The surface this antibody Fv covers is mostly helical, with a hydrophobic patch next to a run of acidic and basic side chains. It belongs to small, acid-soluble spore protein I from Bacillales.

Target sequence: MDLNLRHAIMQNVANNTKEQLEDTIEDAIQRGEEKYLPGLGVLFEAIWNHASEQQKDEMLATLEQAVKQQA

Starting Fv: VH: QVQLVQSGAEVKKPGASVKVSCKASGYNITEYETNWMRQAPGQGLEWMGWILPEYDRIKYADKFQGRVTFTLDTSISTAYMELSRLRSDDTAVYYCARAPPPLKTAGDYWGQGTLVTVSS VL: DVVMTQSPLSLPVTLGQPASISCRSSQSVVDFMGDTYLHWYLQKPGQSPQLLIYKVSNRASGVPDRFSGSGSGTDFTLKISRVEAEDVGVYYCMQGQRYPYTFGQGTKLEIK

This is the structural model for those sequences.
């Protein structure tokens, strides 16, 4: 694994199709151990940095609701 | 001890459906994925898909999408695979197998196999 | 689909001698975190397949240490240090990185 986690993860998914990215995310959430959480964080960062203001508002509304449901 | 016991051999006509059962014992089937594979006579192994009960997720190989259905009855620890619109080239031994989700294997324990013969 | 290509397809071996089976994938089987989902199965005559090696080099429970796996990227090898009569059967490599999961064609190991 490269010393720079962001670079390694983005390089590993560079040629993924949208469908393959979906599979990667779902597999990491459903089948991955906690060691996959940094990878999901890098992918979220990429999404966030390329999202429009409207997309960010929608993501934040969803996140606010998800956090509120935590006890 | 982990064991998967499948239903018996079946003979079907083209156009029919078959439903193979896979009864699990020695483990909680909701904690593992159940994979389905088949092997035509004298041929290699082919993955058909899995069911992952913990997240209510099912994955079908594209080749079988629209013809195969996986279901689970947790009350009797039994998984099912139903394949519809059978053709002669669906003749194969069908296997169920459990797998720990992180490993992404086809299975660490396999059923004994169910021969399905499709002939006119 | 990821194509898994095994070599050789037929492997006659003298008892007690080493054996080696090659598996090549048409695409990387390494995930975004660097884990490699390349596995090996043995199907003995008349039996269901059994897991031998998972994630390149990890032996499954009950598998003797004469079996070992290695490789990286797209090139993988299964080795048997000393072939025994009970090792007869068909060996398959398999990848779990991309859907659909795919198996190699199989390598039939026989005692000559």
């Amino acid at each position: 694994m490269d010393l720079n986690l962001r670079h390694a993860i983005m390089q590993n998914v560079a040629n993924n199709t949208k469908e393959q990215l979906e599979d990667t995310i779902e597999d990491a959430i459903q089948r991955g151990e906690e060691k996959y959480l940094p990878g999901l964080g890098v992918l979220f960062e990429a999404i966030w940095n390329h999202a429009s203001e409207q997309q960010k508002d929608e993501m934040l509304a969803t996140l606010e609701q998800a956090v509120k449901q935590q006890a | 001890q982990v064991q998967l016991v499948q239903s018996g051999a079946e003979v079907k006509k083209p156009g029919a459906s078959v439903k193979v059962s896979c009864k699990a014992s020695g483990y909680n089937i909701t904690e593992y994925e159940t994979n389905w594979m088949r092997q035509a006579p004298g041929q290699g192994l082919e993955w058909m898909g899995w069911i992952l009960p913990e997240y209510d997720r099912i994955k079908y190989a594209d080749k079988f999408q629209g013809r195969v259905t996986f279901t689970l009855d947790t009350s009797i620890s039994t998984a099912y695979m139903e394949l519809s619109r059978l053709r002669s080239d669906d003749t194969a031994v069908y296997y169920c197998a459990r797998a720990p989700p992180p490993l992404k294997t086809a299975g660490d324990y396999w059923g004994q196999g169910t021969l399905v013969t499709v002939s006119s | 689909d990821v194509v898994m290509t095994q070599s050789p397809l037929s492997l006659p071996v003298t008892l007690g001698q080493p054996a080696s089976i090659s598996c090549r994938s048409s695409q990387s089987v390494v995930d975004f975190m660097g884990d490699t989902y390349l596995h090996w199965y043995l199907q003995k005559p008349g039996q269901s397949p059994q897991l031998l090696i998972y994630k390149v080099s990890n032996r499954a429970s009950g598998v003797p240490d004469r079996f070992s796996g290695s490789g990286s990227g797209t090139d993988f090898t299964l080795k048997i240090s000393r072939v025994e009569a009970e090792d007869v059967g068909v060996y398959y490599c398999m990848q779990g990185q991309r859907y659909p999961y795919t198996f190699g064609q199989g390598t039939k190991l026989e005692i000559k």

HC and LC mark the binder's heavy and light chains, each numbered sequentially rather than by an antibody scheme. All structures and binding outcomes here come from a prediction model, not from measurement. Each variant is built on and compared with the template, meaning the best design so far.

The first variant combines LC Met33 to Phe with LC Tyr101 to Asp, and predicted affinity drops sharply. In the template, the methionine rests against target Ile9, Tyr36 and Gly39, while the tyrosine hydrogen-bonds to target Arg31. The variant cannot be placed reliably, and this pair alone cannot tell us which replacement is responsible.

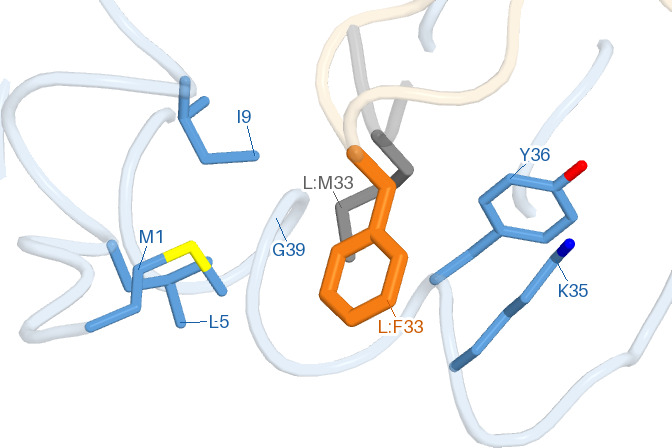
LC Met33 to Phe, with the old side chain gray, the new one orange, and target residues including Ile9, Tyr36 and Gly39 blue. The close-ups each come from a single predicted structure, whose polar contacts are dashed; the text goes by what most predictions agree on, which may be fewer bonds.

HC Lys104 to Glu is classed as strongly affinity-reducing in the prediction. The lysine forms a salt bridge with target Asp27, despite lying near the positive target Arg31. No dependable pose emerges for the glutamate, but trading that bridge for repulsion between two acids is a plausible cause.

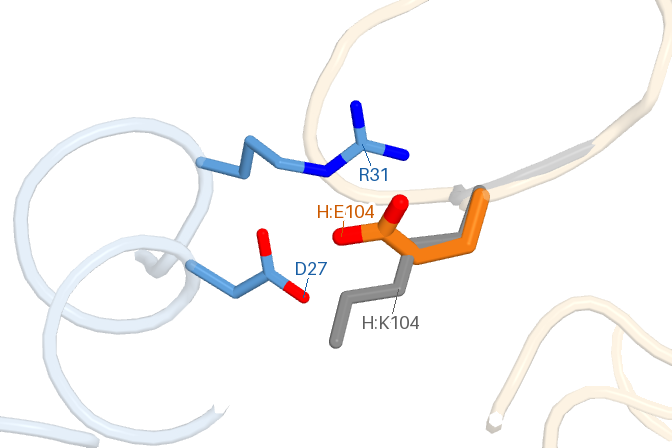
HC Lys104 to Glu, laid onto the template's pose, with target Asp27 and Arg31.

The model suggests that HC Tyr55 to Arg with HC Pro101 to Ile leaves affinity about where it was. The arginine gives up the tyrosine's contact with target Gln30, while the isoleucine keeps the backbone hydrogen bond to target Arg31 and also reaches target Glu33. Elsewhere, salt bridges to target Asp23 and Glu26 disappear and new hydrogen bonds form, so gains and losses may cancel. The template stays.

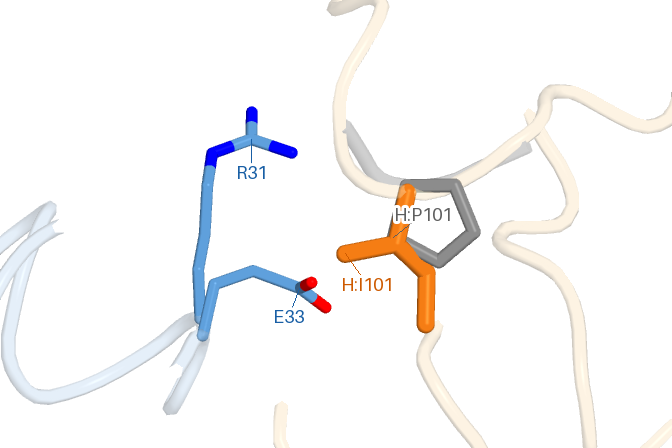
HC Pro101 to Ile beside target Arg31 and Glu33, with the old binder laid onto the new pose.

LC Tyr101 to Arg is predicted to weaken binding. The hydrogen bond to target Arg31 goes, and the new side chain finds no lasting partner. LC Tyr37 picks up target Arg31, but HC Glu33 loses its salt bridge to it. An extra positive charge probably unsettles this cluster.

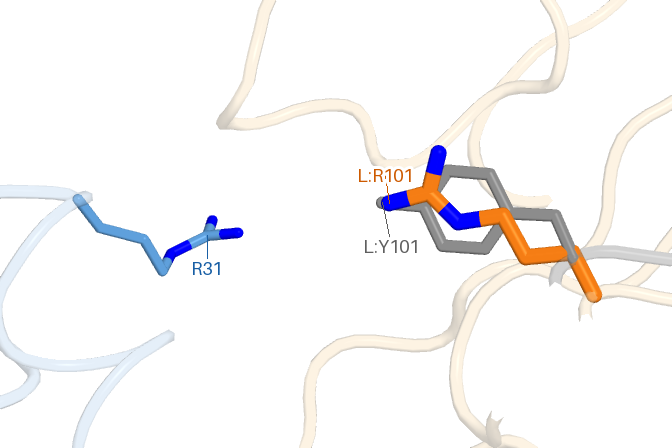
LC Tyr101 to Arg near target Arg31.

For HC Pro101 to Leu, computed affinity is essentially flat, and the proline stays. Both residues lie against target Arg31 and hydrogen-bond to it through the backbone. A main-chain interaction would explain why leucine and isoleucine both seem tolerated.

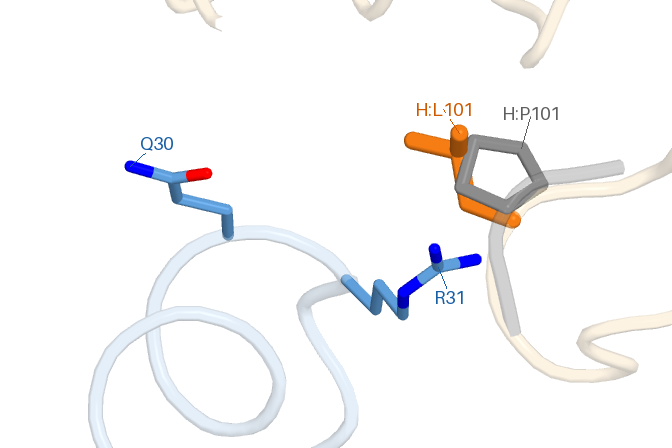
HC Pro101 to Leu with target Gln30 and Arg31.

LC Asp31 to Glu comes out as affinity-reducing in the model. The glutamate still touches target Tyr36 and gains a backbone hydrogen bond with target Asn12, but the aspartate's hydrogen bond to that tyrosine is lost. The charge is unchanged, so the extra methylene likely misplaces the carboxylate.

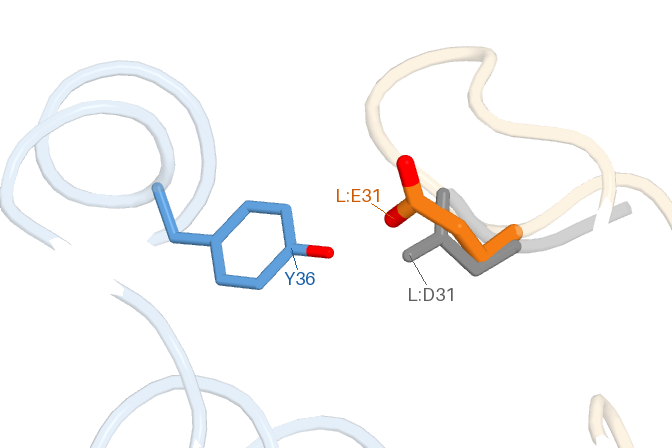
LC Asp31 to Glu next to target Tyr36.

The model suggests that HC Lys104 to Trp with LC Arg98 to Tyr leaves affinity lower than before. Tryptophan cannot reproduce the salt bridge to target Asp27, and the replaced arginine contacts target Asn16 and Gln20 in the template. The variant's pose is too uncertain to say what either aromatic does.

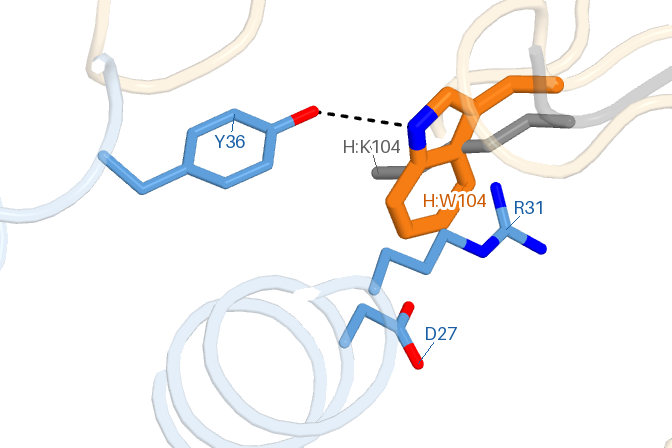
HC Lys104 to Trp with target Asp27, Arg31 and Tyr36.

LC Met33 to Phe on its own is expected to weaken binding greatly. Again there is no trustworthy pose, so this replacement is enough to produce a loss like the first variant's. A rigid ring may not fit where flexible methionine lies among target Ile9, Tyr36 and Gly39.

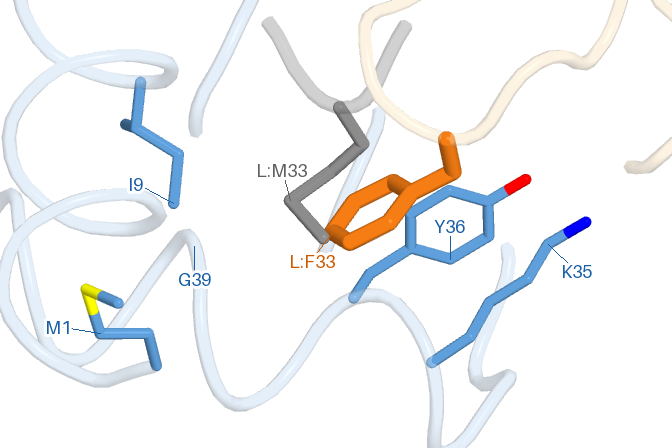
LC Met33 to Phe near target Ile9, Lys35, Tyr36 and Gly39.

With LC Phe32 to Leu and LC Arg98 to Phe, predicted affinity goes up, and this variant becomes the template. The leucine keeps target Ile9, Gly39 and Leu43 and the backbone hydrogen bond with target Asn12. It gives up target Val13, Thr24, Ala28 and Tyr36 but reaches target Leu40. LC Phe98 lies against target Asn16 and Gln20, replacing a hydrogen bond to the former with packing. A branched side chain may suit the hydrophobic patch, and a flat ring the two amides, but neither replacement can be credited separately.

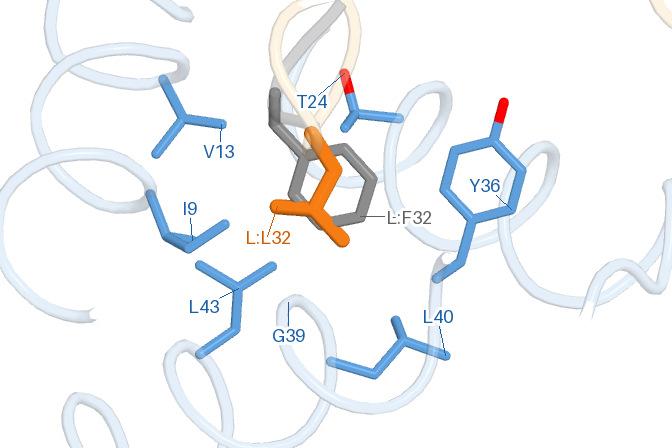
LC Phe32 to Leu among target Ile9, Val13, Thr24, Tyr36, Gly39, Leu40 and Leu43.

LC Gly34 to Thr falls in the affinity-reducing class by prediction. The glycine only grazes target Asn12, and the threonine makes no stable contact. The backbone hydrogen bond with that asparagine moves from LC Leu32 to LC Met33, which suggests that adding a side chain distorts CDR-L1.

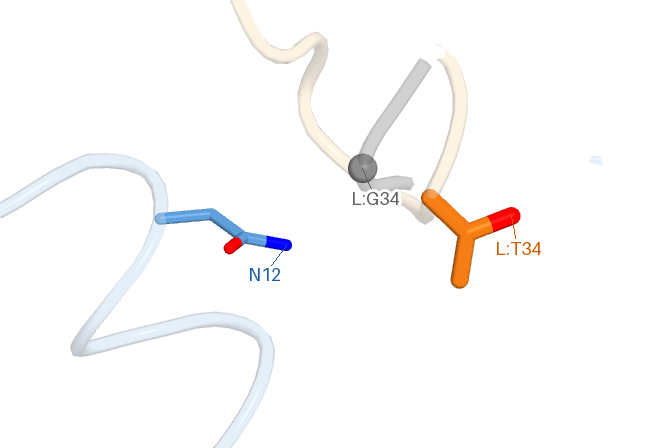
LC Gly34 to Thr beside target Asn12.

The model suggests that LC Met33 to Ile leaves affinity higher than before, so it joins the template. The isoleucine stays on target Tyr36 and exchanges target Ile9 for target Lys35. Target Arg31 gains a salt bridge with LC Asp31 and a backbone hydrogen bond with HC Pro102, although HC Glu33 and HC Lys59 lose their salt bridges. The compact side chain perhaps lets the loop settle more favorably.

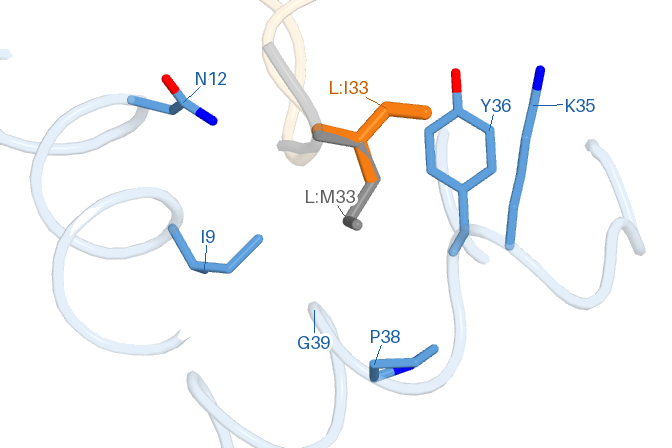
LC Met33 to Ile with target Ile9, Lys35, Tyr36 and their neighbors.

LC Gly34 to Arg is predicted to weaken binding severely. The arginine does contact target Asn12, but HC Pro102 loses its bond to target Arg31, and several heavy-chain contacts revert to their earlier arrangement. Taken with the threonine result, this suggests the loop depends on glycine's small size or backbone freedom.

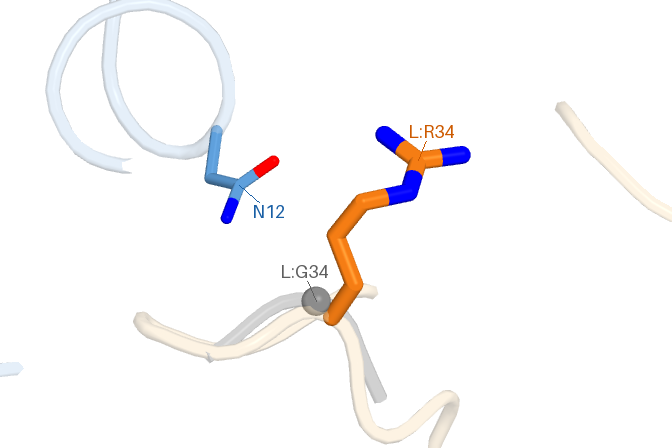
LC Gly34 to Arg beside target Asn12.

For LC Ile33 to Met with LC Tyr99 to His, computed affinity stays roughly level, and the template is unchanged. The methionine regains target Ile9, and the histidine adds a hydrogen bond to target Asp23. Either both replacements are neutral here, or one offsets the other.

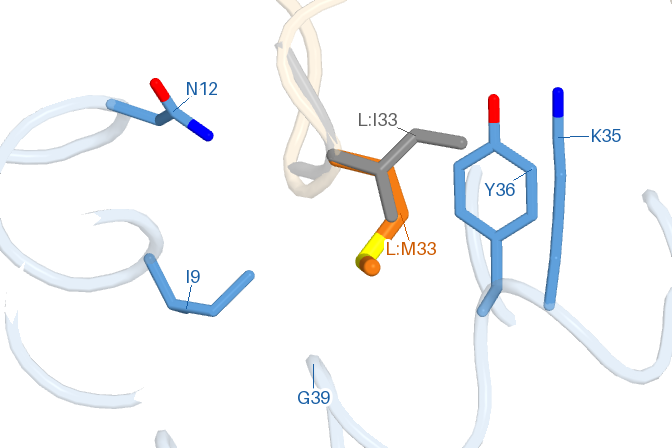
LC Ile33 to Met near target Ile9, Lys35 and Tyr36.

HC Arg57 to Leu is modelled as affinity-reducing. The arginine forms a salt bridge with target Glu26 and both hydrogen-bonds to and leans on target Gln30. Leucine retains only the packing, so the polar interactions at this edge appear to matter.

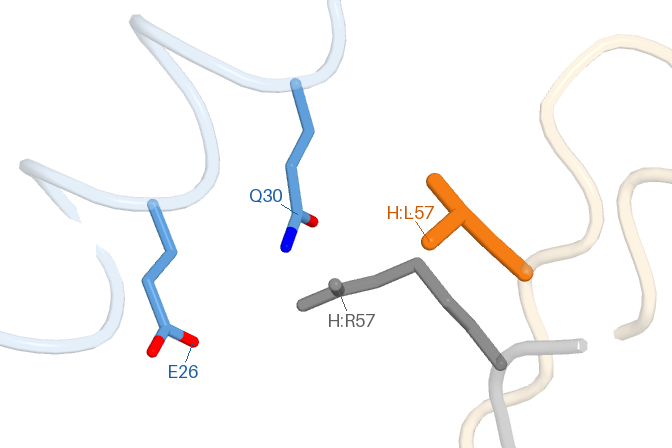
HC Arg57 to Leu with target Glu26 and Gln30.

The model suggests that LC Asp35 to Trp leaves affinity much as it was, and it is not carried forward. In this template the aspartate only brushes target Tyr36, and the tryptophan merely skims target Lys35 and Tyr36. The extra bulk probably finds little to bury against.

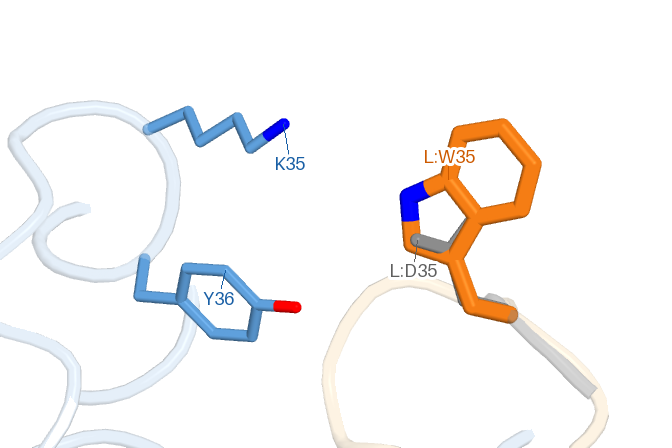
LC Asp35 to Trp near target Lys35 and Tyr36.

LC Tyr99 to His alone is predicted to strengthen binding, and it is kept. The histidine preserves the tyrosine's packing and backbone hydrogen bond with target Asp23 and adds a side-chain hydrogen bond, plausibly because the shorter ring places a donor near the carboxylate. HC Lys59 also pairs with target Glu26, and LC Leu32 reaches target Tyr36. This implies that restoring LC Met33 masks the benefit in the earlier pair.

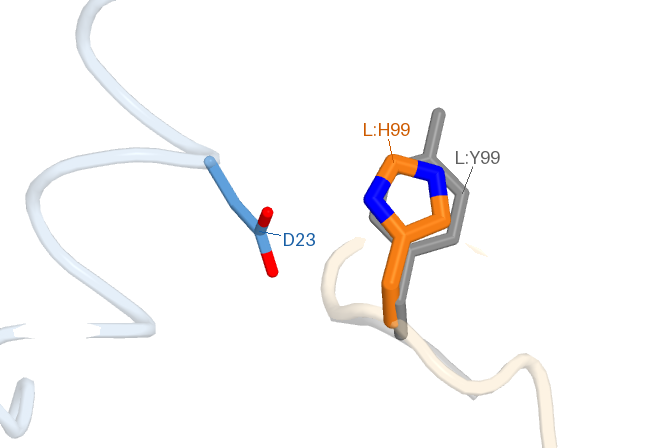
LC Tyr99 to His beside target Asp23.

The best design overall carries LC Phe32 to Leu, LC Met33 to Ile, LC Arg98 to Phe and LC Tyr99 to His. Its predicted binding is far better than the starting design's, and its interface is modelled with confidence.

Final Fv: VH: QVQLVQSGAEVKKPGASVKVSCKASGYNITEYETNWMRQAPGQGLEWMGWILPEYDRIKYADKFQGRVTFTLDTSISTAYMELSRLRSDDTAVYYCARAPPPLKTAGDYWGQGTLVTVSS VL: DVVMTQSPLSLPVTLGQPASISCRSSQSVVDLIGDTYLHWYLQKPGQSPQLLIYKVSNRASGVPDRFSGSGSGTDFTLKISRVEAEDVGVYYCMQGQFHPYTFGQGTKLEIK

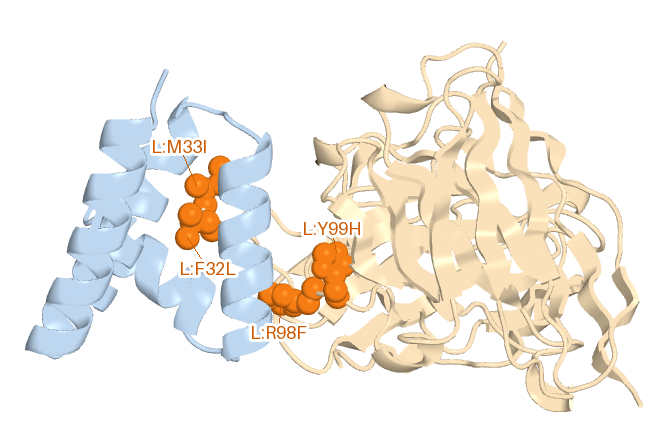
The whole final complex, with the target pale blue, the binder pale orange, and side chains that differ from the start as orange spheres.

For this target, the predictions favor medium-sized aliphatic side chains in CDR-L1: LC Leu32 in the patch around target Ile9, Leu40 and Leu43, and LC Ile33 against target Lys35 and Tyr36. In CDR-L3 they favor LC His99 as a hydrogen-bond partner for target Asp23, and LC Phe98 over target Asn16 and Gln20, though the evidence for LC Leu32 and LC Phe98 is joint. The charged stretch is best met by a short acid, LC Asp31, at target Arg31 and Tyr36, and by positive HC Lys104 at target Asp27.

HC position 101 and LC position 35 tolerate the replacements tried, without predicted gain. The predictions argue against phenylalanine at LC position 33, a longer acid at LC position 31, an acid at HC position 104, arginine at LC position 101, leucine in place of HC Arg57, and giving LC Gly34 a side chain.